Mutating a nanobody against a ketopantoate reductase family protein

The target was a bacterial protein of the ketopantoate reductase family, possibly a single domain of it. The site lay across two helical stretches and their neighbouring loops, including the N-terminus.

Target sequence: MVNVGINQTSAILRAPYNVFQSVPSSYEWAEATMREVVALSQKIGANLTEEDVASFRPILHNMSPNGKTSMLQDVEAGRKTEVEYLAGTVIELGKKYGVSTPINEQLYKIIRIMEDMKTH

Starting nanobody sequence: QVQLVESGGGSVQAGGSLRLSCAASGYTRYIAAMAWFRQAPGKGDERVAVIYPVLGLTNYADSVKGRFTISQDNAKNTVYLQMNSLKPEDTALYYCASANRESIRDDFDNWGQGTQVTVSS

In silico complex, binder last:
Amino acid sequence: MVNVGINQTSAILRAPYNVFQSVPSSYEWAEATMREVVALSQKIGANLTEEDVASFRPILHNMSPNGKTSMLQDVEAGRKTEVEYLAGTVIELGKKYGVSTPINEQLYKIIRIMEDMKTH
Amino acid sequence: QVQLVESGGGSVQAGGSLRLSCAASGYTRYIAAMAWFRQAPGKGDERVAVIYPVLGLTNYADSVKGRFTISQDNAKNTVYLQMNSLKPEDTALYYCASANRESIRDDFDNWGQGTQVTVSS
């Protein structure tokens, strides 16, 4: 769940961990992204809650400020990311279980555009 | 293609425990879900447990909740089923399955051959 929220948001923002630590709206976006997984978990029967979303705040605040997610590193290196397995999986399960995933849909589009912008 | 190989089956007395393993090879980075199914004699297939490793989600059939645990190796190539407090009705062929992102919507697209579990009273 945290990878869905933090990694994808960091990739589109080009943001090391200090952005999430110091810019509330960046972390709020990541939390909104994670809440789509919470909603999906209720339909699947896996029972994630808002408490699970909140549990990542102290972990993130303890990360190295200049550290970068693996997805941000992939974007910066011009590599294909894991977006298909993050947002892509959330979108497909959302379709299967009737759960709206608009934030993951936009993240998927943006990250795919970023991947395709590299020249061959 | 993904190849799935199960192991760890066998015979055990009721109340006993077994741990099954499912080793995945091939294009494993595209796996979005892995599951354990079972087929008891004269019954249809039952999905026992599923794991969505990237999402951090697990789910269990009601018949095994609290007794069985699905888990994954940190290398993400092996999935386990820890089966505790086994009952004679848990006797079945146990097999694993995987789904990529596209097939997860409809069903699992790769299947193992299975490992037999027999629970005697």

Numbering is sequential along each chain, with no antibody scheme. Every structure and every verdict on binding was computed, not measured. All mutations were in the nanobody, and each variant was built on and compared with the parent, the best design so far.

The first variant was Y30->M/L57->K/R101->V. Y30 lay against the target's Y85, L57 against its V37, S41, A46 and L48, and R101 formed salt bridges with its E84 and E92. Predicted binding was about level with the parent, which was kept. The nanobody docked differently, with M30 by target I44, K57 paired with E84, and V101 on T89 and V90, so this result said little about the original pose.

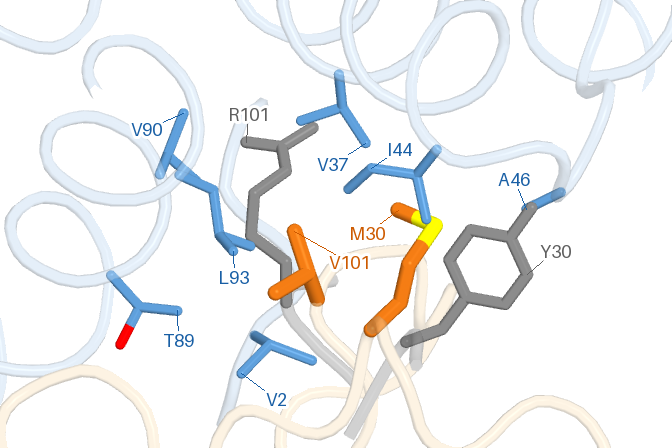
R101->V and Y30->M near target I44, T89 and V90, with the old binder laid onto the new pose, old side chains gray, new ones orange and target residues blue. Only one of the repeated predictions is pictured each time, with dashes for its possible hydrogen bonds; the discussion ignores those that don't recur across predictions.

L57->I/R105->G changed that same CDR2 leucine and a CDR3 arginine that paired with target E92 but sat near the like charge of K95. This variant was predicted to bind more strongly and became the parent. I57 nestled against target V37, L40, S41 and I44, while G105 only grazed K96. The binder's V54 and G56 gained backbone hydrogen bonds to target M1 and N47. Better seating of CDR2 or relief of charge repulsion could explain the gain.

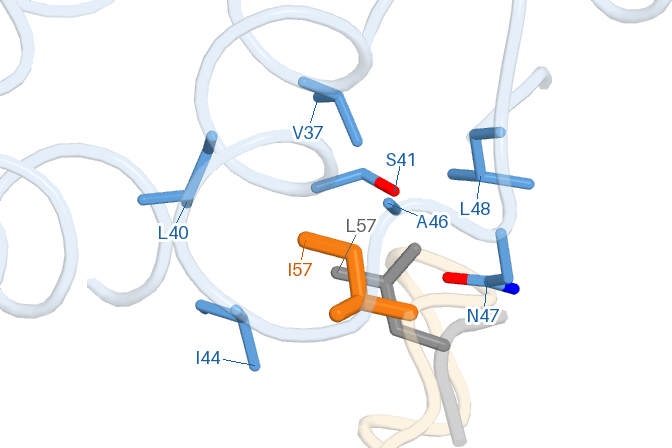
L57->I among target V37, L40, S41 and I44.

Next came G56->K/T58->N/D106->E. G56 and T58 both hydrogen-bonded to target N47, and D106 formed a salt bridge with target K96. The modelled hold on the target was looser. All three replacements made only glancing contact, and I57 lost target L40. Giving up those polar links probably outweighed a new bond from N59 to the target's I44 backbone.

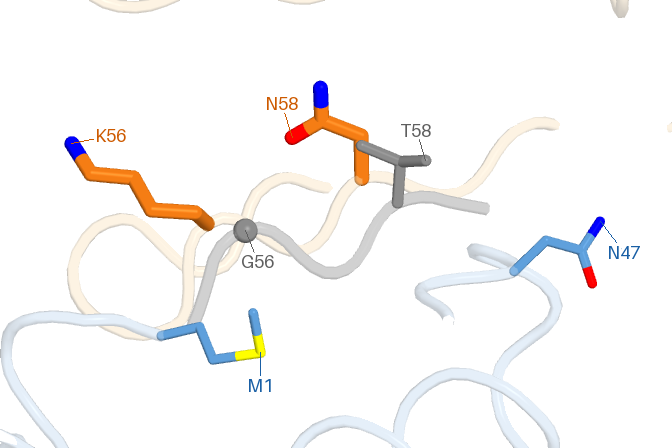
T58->N and G56->K beside target M1 and N47.

In Y30->D/I104->R/G105->F, the old Y30 rested on target Y85, I104 covered T89, E92 and L93, and G105 brushed K96. The predicted effect was a large reduction in binding. D30 hydrogen-bonded to target Y85 and F105 took over T89 and L93, but R104 found no stable partner. T58 also lost a bond to target N47, suggesting that the disturbance reached CDR2.

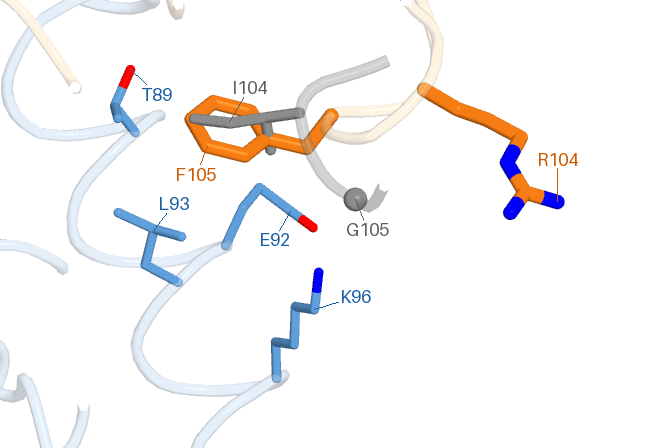
G105->F and I104->R near target T89, E92, L93 and K96.

R29->N/G105->Y replaced an arginine paired with target E82 and the glycine near target K96. The computed effect was roughly neutral, so the parent stayed. N29 hardly reached the target, whereas Y105 lay against K96 and hydrogen-bonded to the E92 backbone. A loss and a gain may have cancelled, or neither mattered much.

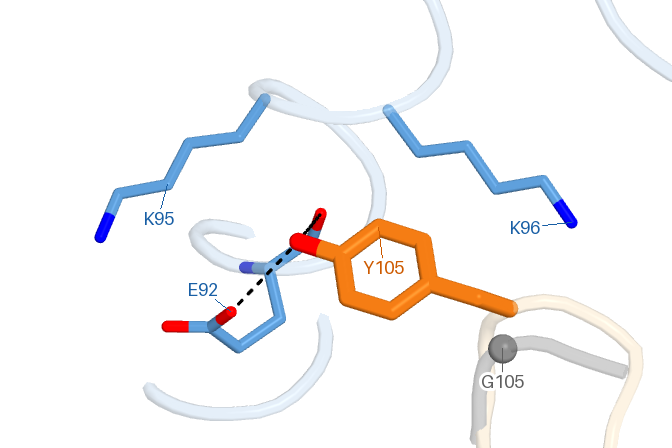
G105->Y beside target E92, K95 and K96.

I57->R/R101->Y altered the isoleucine on the target's V37, L40 and I44 patch and the arginine bridging its E84 and E92. Binding was predicted to be far weaker than the parent's. No reliable pose emerged, so there were no new contacts to read. Placing a charge on a greasy patch and removing two salt bridges were both plausible costs.

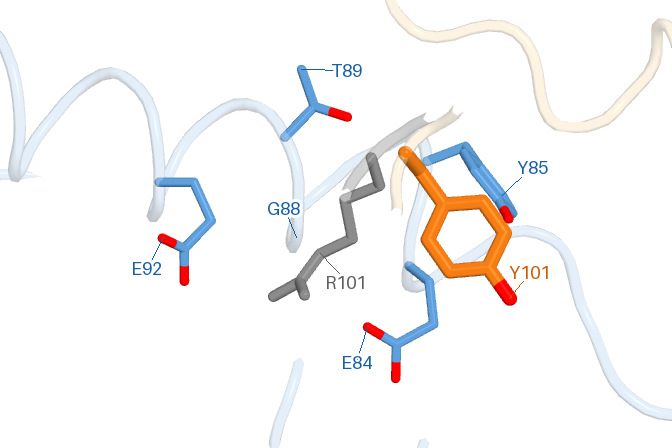
R101->Y near target E84, Y85 and E92, with the variant laid onto the parent's pose.

L55->V/I57->V/N59->L lay wholly in CDR2. L55 touched target V37, T89 and V90 and bonded to M1 through its backbone, I57 occupied its patch, and N59 met target I44 and G45. This variant was expected to bind much less strongly. V55 lost T89, V90 and M1, V57 and L59 shifted toward target A46, and the bonds from G56 and T58 to target N47 vanished. The shorter valines may have let the loop slip.

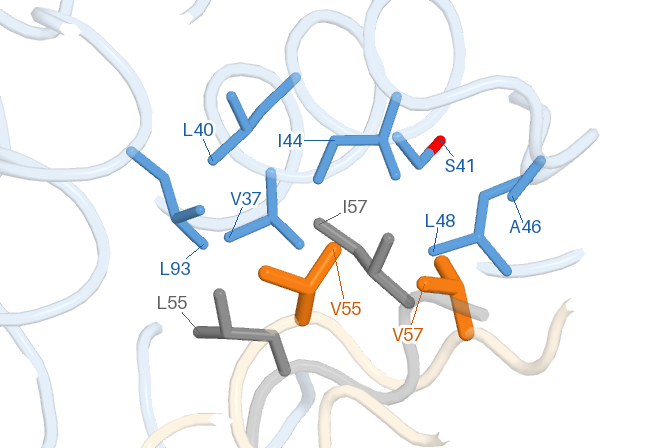
L55->V and I57->V near target V37, L40, I44 and L93.

E102->P/S103->N/I104->V moved to CDR3, where E102 and S103 had no lasting contact and I104 covered target T89, E92 and L93. The predicted hold was firmer, and this variant became the parent. P102 now covered those same three residues, N103 grazed target K96, and V104 left the interface. Proline may have stiffened the loop while supplying a nonpolar surface. The gain came despite R101 losing its salt bridge to target E84.

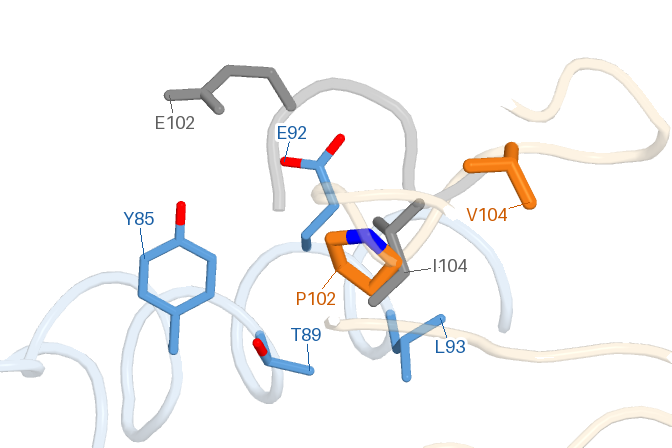
I104->V and E102->P near target T89, E92 and L93.

Y30->R/G56->F replaced the tyrosine on target Y85 and the glycine whose backbone bonded to target N47. Computed binding was reduced. Both contacts survived, and the phenylalanine ring found nothing to lie against. R29 lost its salt bridge with target E82, but since an earlier variant had tolerated that, the contacts did not clearly explain the decline.

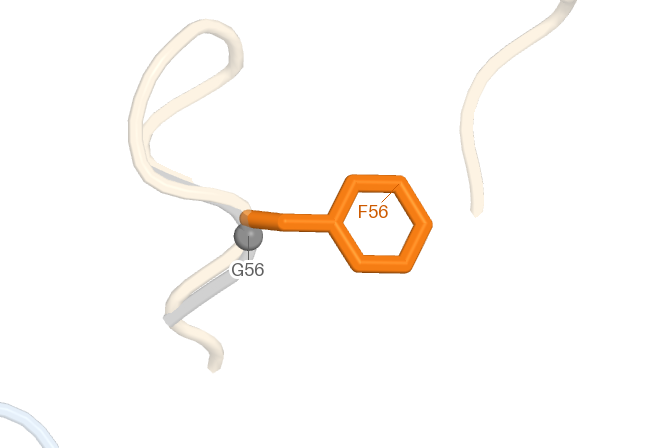
G56->F, with no target residue near enough to be drawn.

In V54->L/N59->Y/N103->H, the old V54 touched target M1 and L86, N59 met I44 and G45, and N103 skimmed K96. The predicted effect was strongly negative. L54 added target Y85 and H103 reached E92, but Y59 lost G45, L55 lost V37, and R29 lost its bridge to E82. The bulkier side chains may have pushed CDR2 out of place.

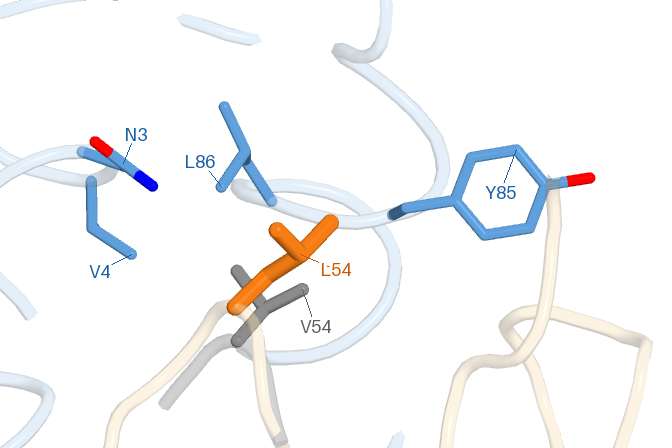
V54->L near target V4, Y85 and L86.

Y30->V/I57->Q/N59->V changed the residues lying on target Y85, on the V37, L40 and I44 patch, and on I44 and G45, respectively. The variant was modelled as far looser than its parent. It had no trustworthy pose. Polar glutamine was probably a poor match for the patch, though the other mutations could have contributed.

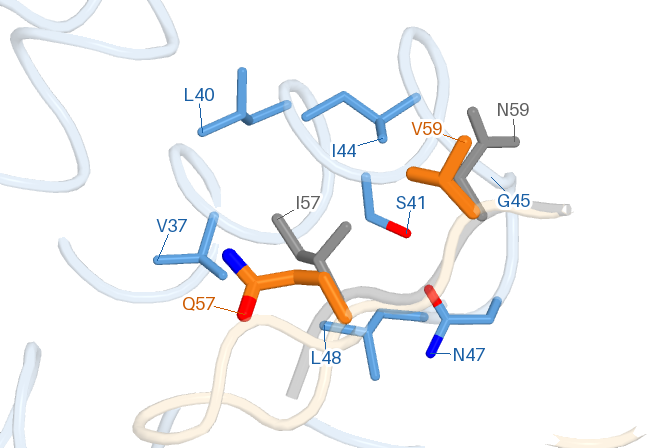
I57->Q and N59->V near target V37, L40, I44 and G45, with the variant laid onto the parent's pose.

L55->I/N59->I swapped the leucine spanning target V37, T89 and V90 and the asparagine at target I44 and G45. It was predicted to bind less strongly. I55 traded V37 for V4 and L86, and I59 kept only I44. Although other residues gained contacts at target Y85 and T89, V54 lost its bond to M1 and I57 lost I44. Branching nearer the backbone may have tilted the loop toward one helix at the other's expense.

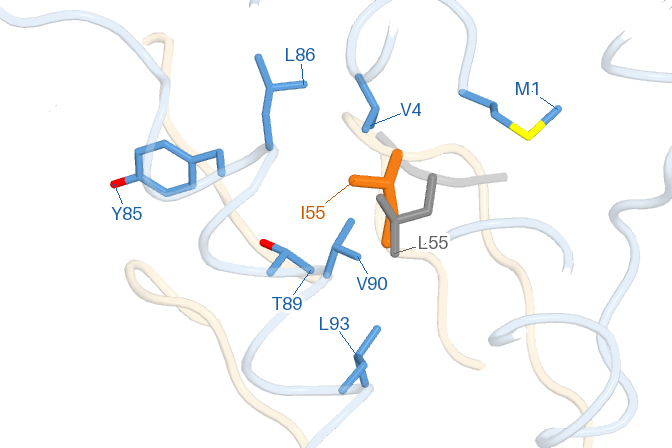
L55->I among target M1, V4, L86, T89 and V90.

V54->P/G56->D/D106->T followed. V54 touched target L86 and bonded to M1, G56 bonded to N47, and D106 by then had no stable contact. The computed hold was firmer, making this variant the parent. P54 lay on target Y85 and T89, giving up the M1 bond, D56 preserved the backbone bond to N47, and T106 stayed clear. Proline may have steadied CDR2, although no mutation was tested alone.

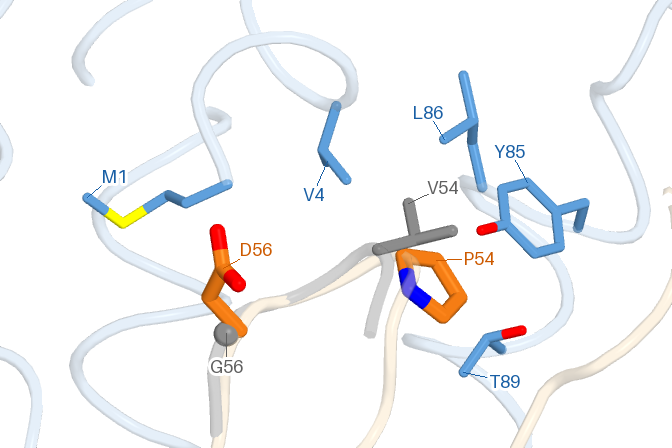
V54->P and G56->D near target M1, Y85, L86 and T89.

In Y52->M/L55->T/N103->D, the old Y52 spanned target I44 and L93, L55 held its usual contacts, and N103 now bonded to the E92 backbone and rested on K96. Predicted binding was reduced. D103 gained a salt bridge with target K96 and a hydrogen bond to Y97, but M52 kept only L93 and T55 only V37. The exposed polar gains apparently could not repay the lost nonpolar packing.

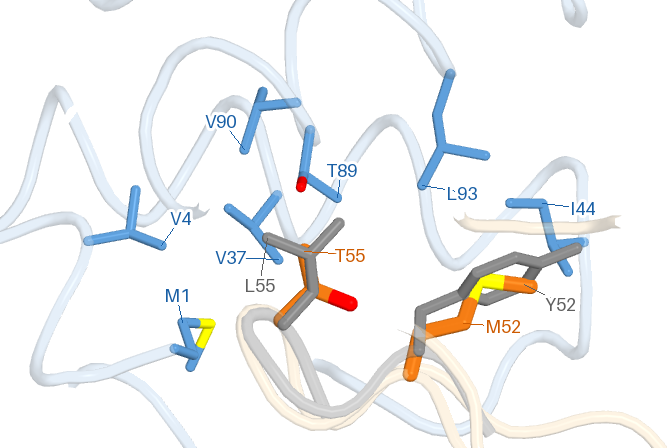
L55->T and Y52->M near target V37, I44, T89, V90 and L93.

I57->V/N59->D/R101->I changed the isoleucine on the nonpolar patch, the asparagine at target I44 and G45, and the arginine paired with target E92. The modelled effect was strongly negative. V57 touched only target I44 and A46, D59 lost G45, and I101 exchanged its salt bridge for contact with Y85 and T89. D56 and T58 lost their backbone bonds to target N47. As with the earlier valine at 57, an underfilled patch may have unseated CDR2.

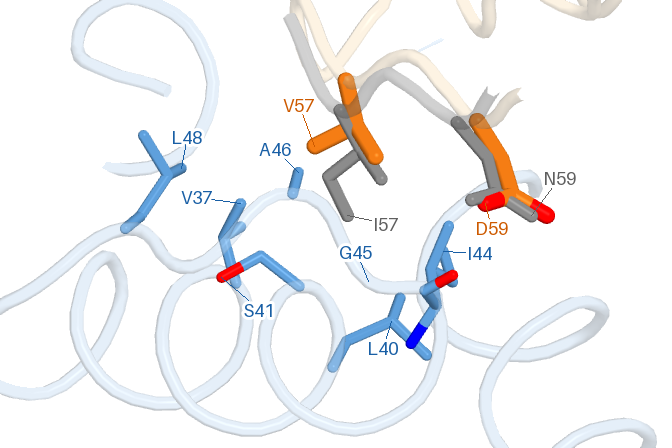
I57->V and N59->D near target V37, L40, I44, G45 and A46.

The best design therefore combined L57->I/R105->G, E102->P/S103->N/I104->V and V54->P/G56->D/D106->T. It was predicted to bind far better than the start, with a confidently modelled interface.

Final nanobody sequence: QVQLVESGGGSVQAGGSLRLSCAASGYTRYIAAMAWFRQAPGKGDERVAVIYPPLDITNYADSVKGRFTISQDNAKNTVYLQMNSLKPEDTALYYCASANRPNVGTDFDNWGQGTQVTVSS

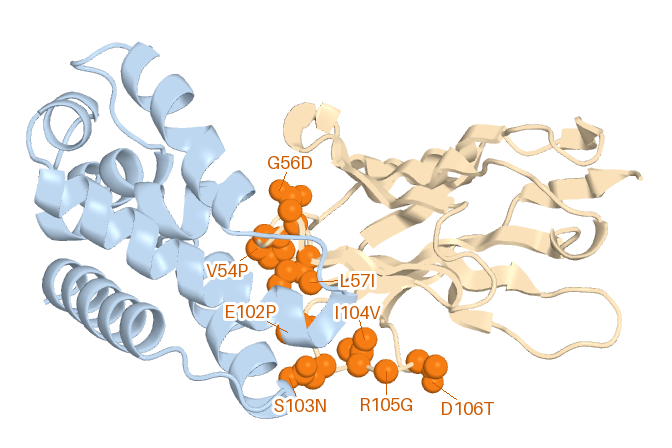
The whole final complex, with the target pale blue, the binder pale orange and side chains that differ from the start as orange spheres.

Because mutations always came in groups, the lessons for single positions are inferences. The predictions favor a nonpolar CDR2 surface spanning both target helices: isoleucine at binder position 57 against target V37, L40 and I44, leucine at 55 against V37, T89 and V90, tyrosine at 52 across I44 and L93, and proline at 54 on Y85 and T89. Around it they favor hydrogen bonds from the L55 backbone to target M1 and from the D56 backbone and T58 to target N47, with N59 beside I44 and G45. In CDR3 they favor P102 on target T89 and L93, flanked by R101 and N103 as polar partners for E92.

The predictions argue against shortening or rebranching residue 55, putting a smaller or polar residue at 57, adding bulk at 54 or 56, and replacing N59, since every variant that did so in any of those ways fared worse, apart from the K57 variant that docked differently. New contacts at the rim did not appear to compensate for disturbing CDR2.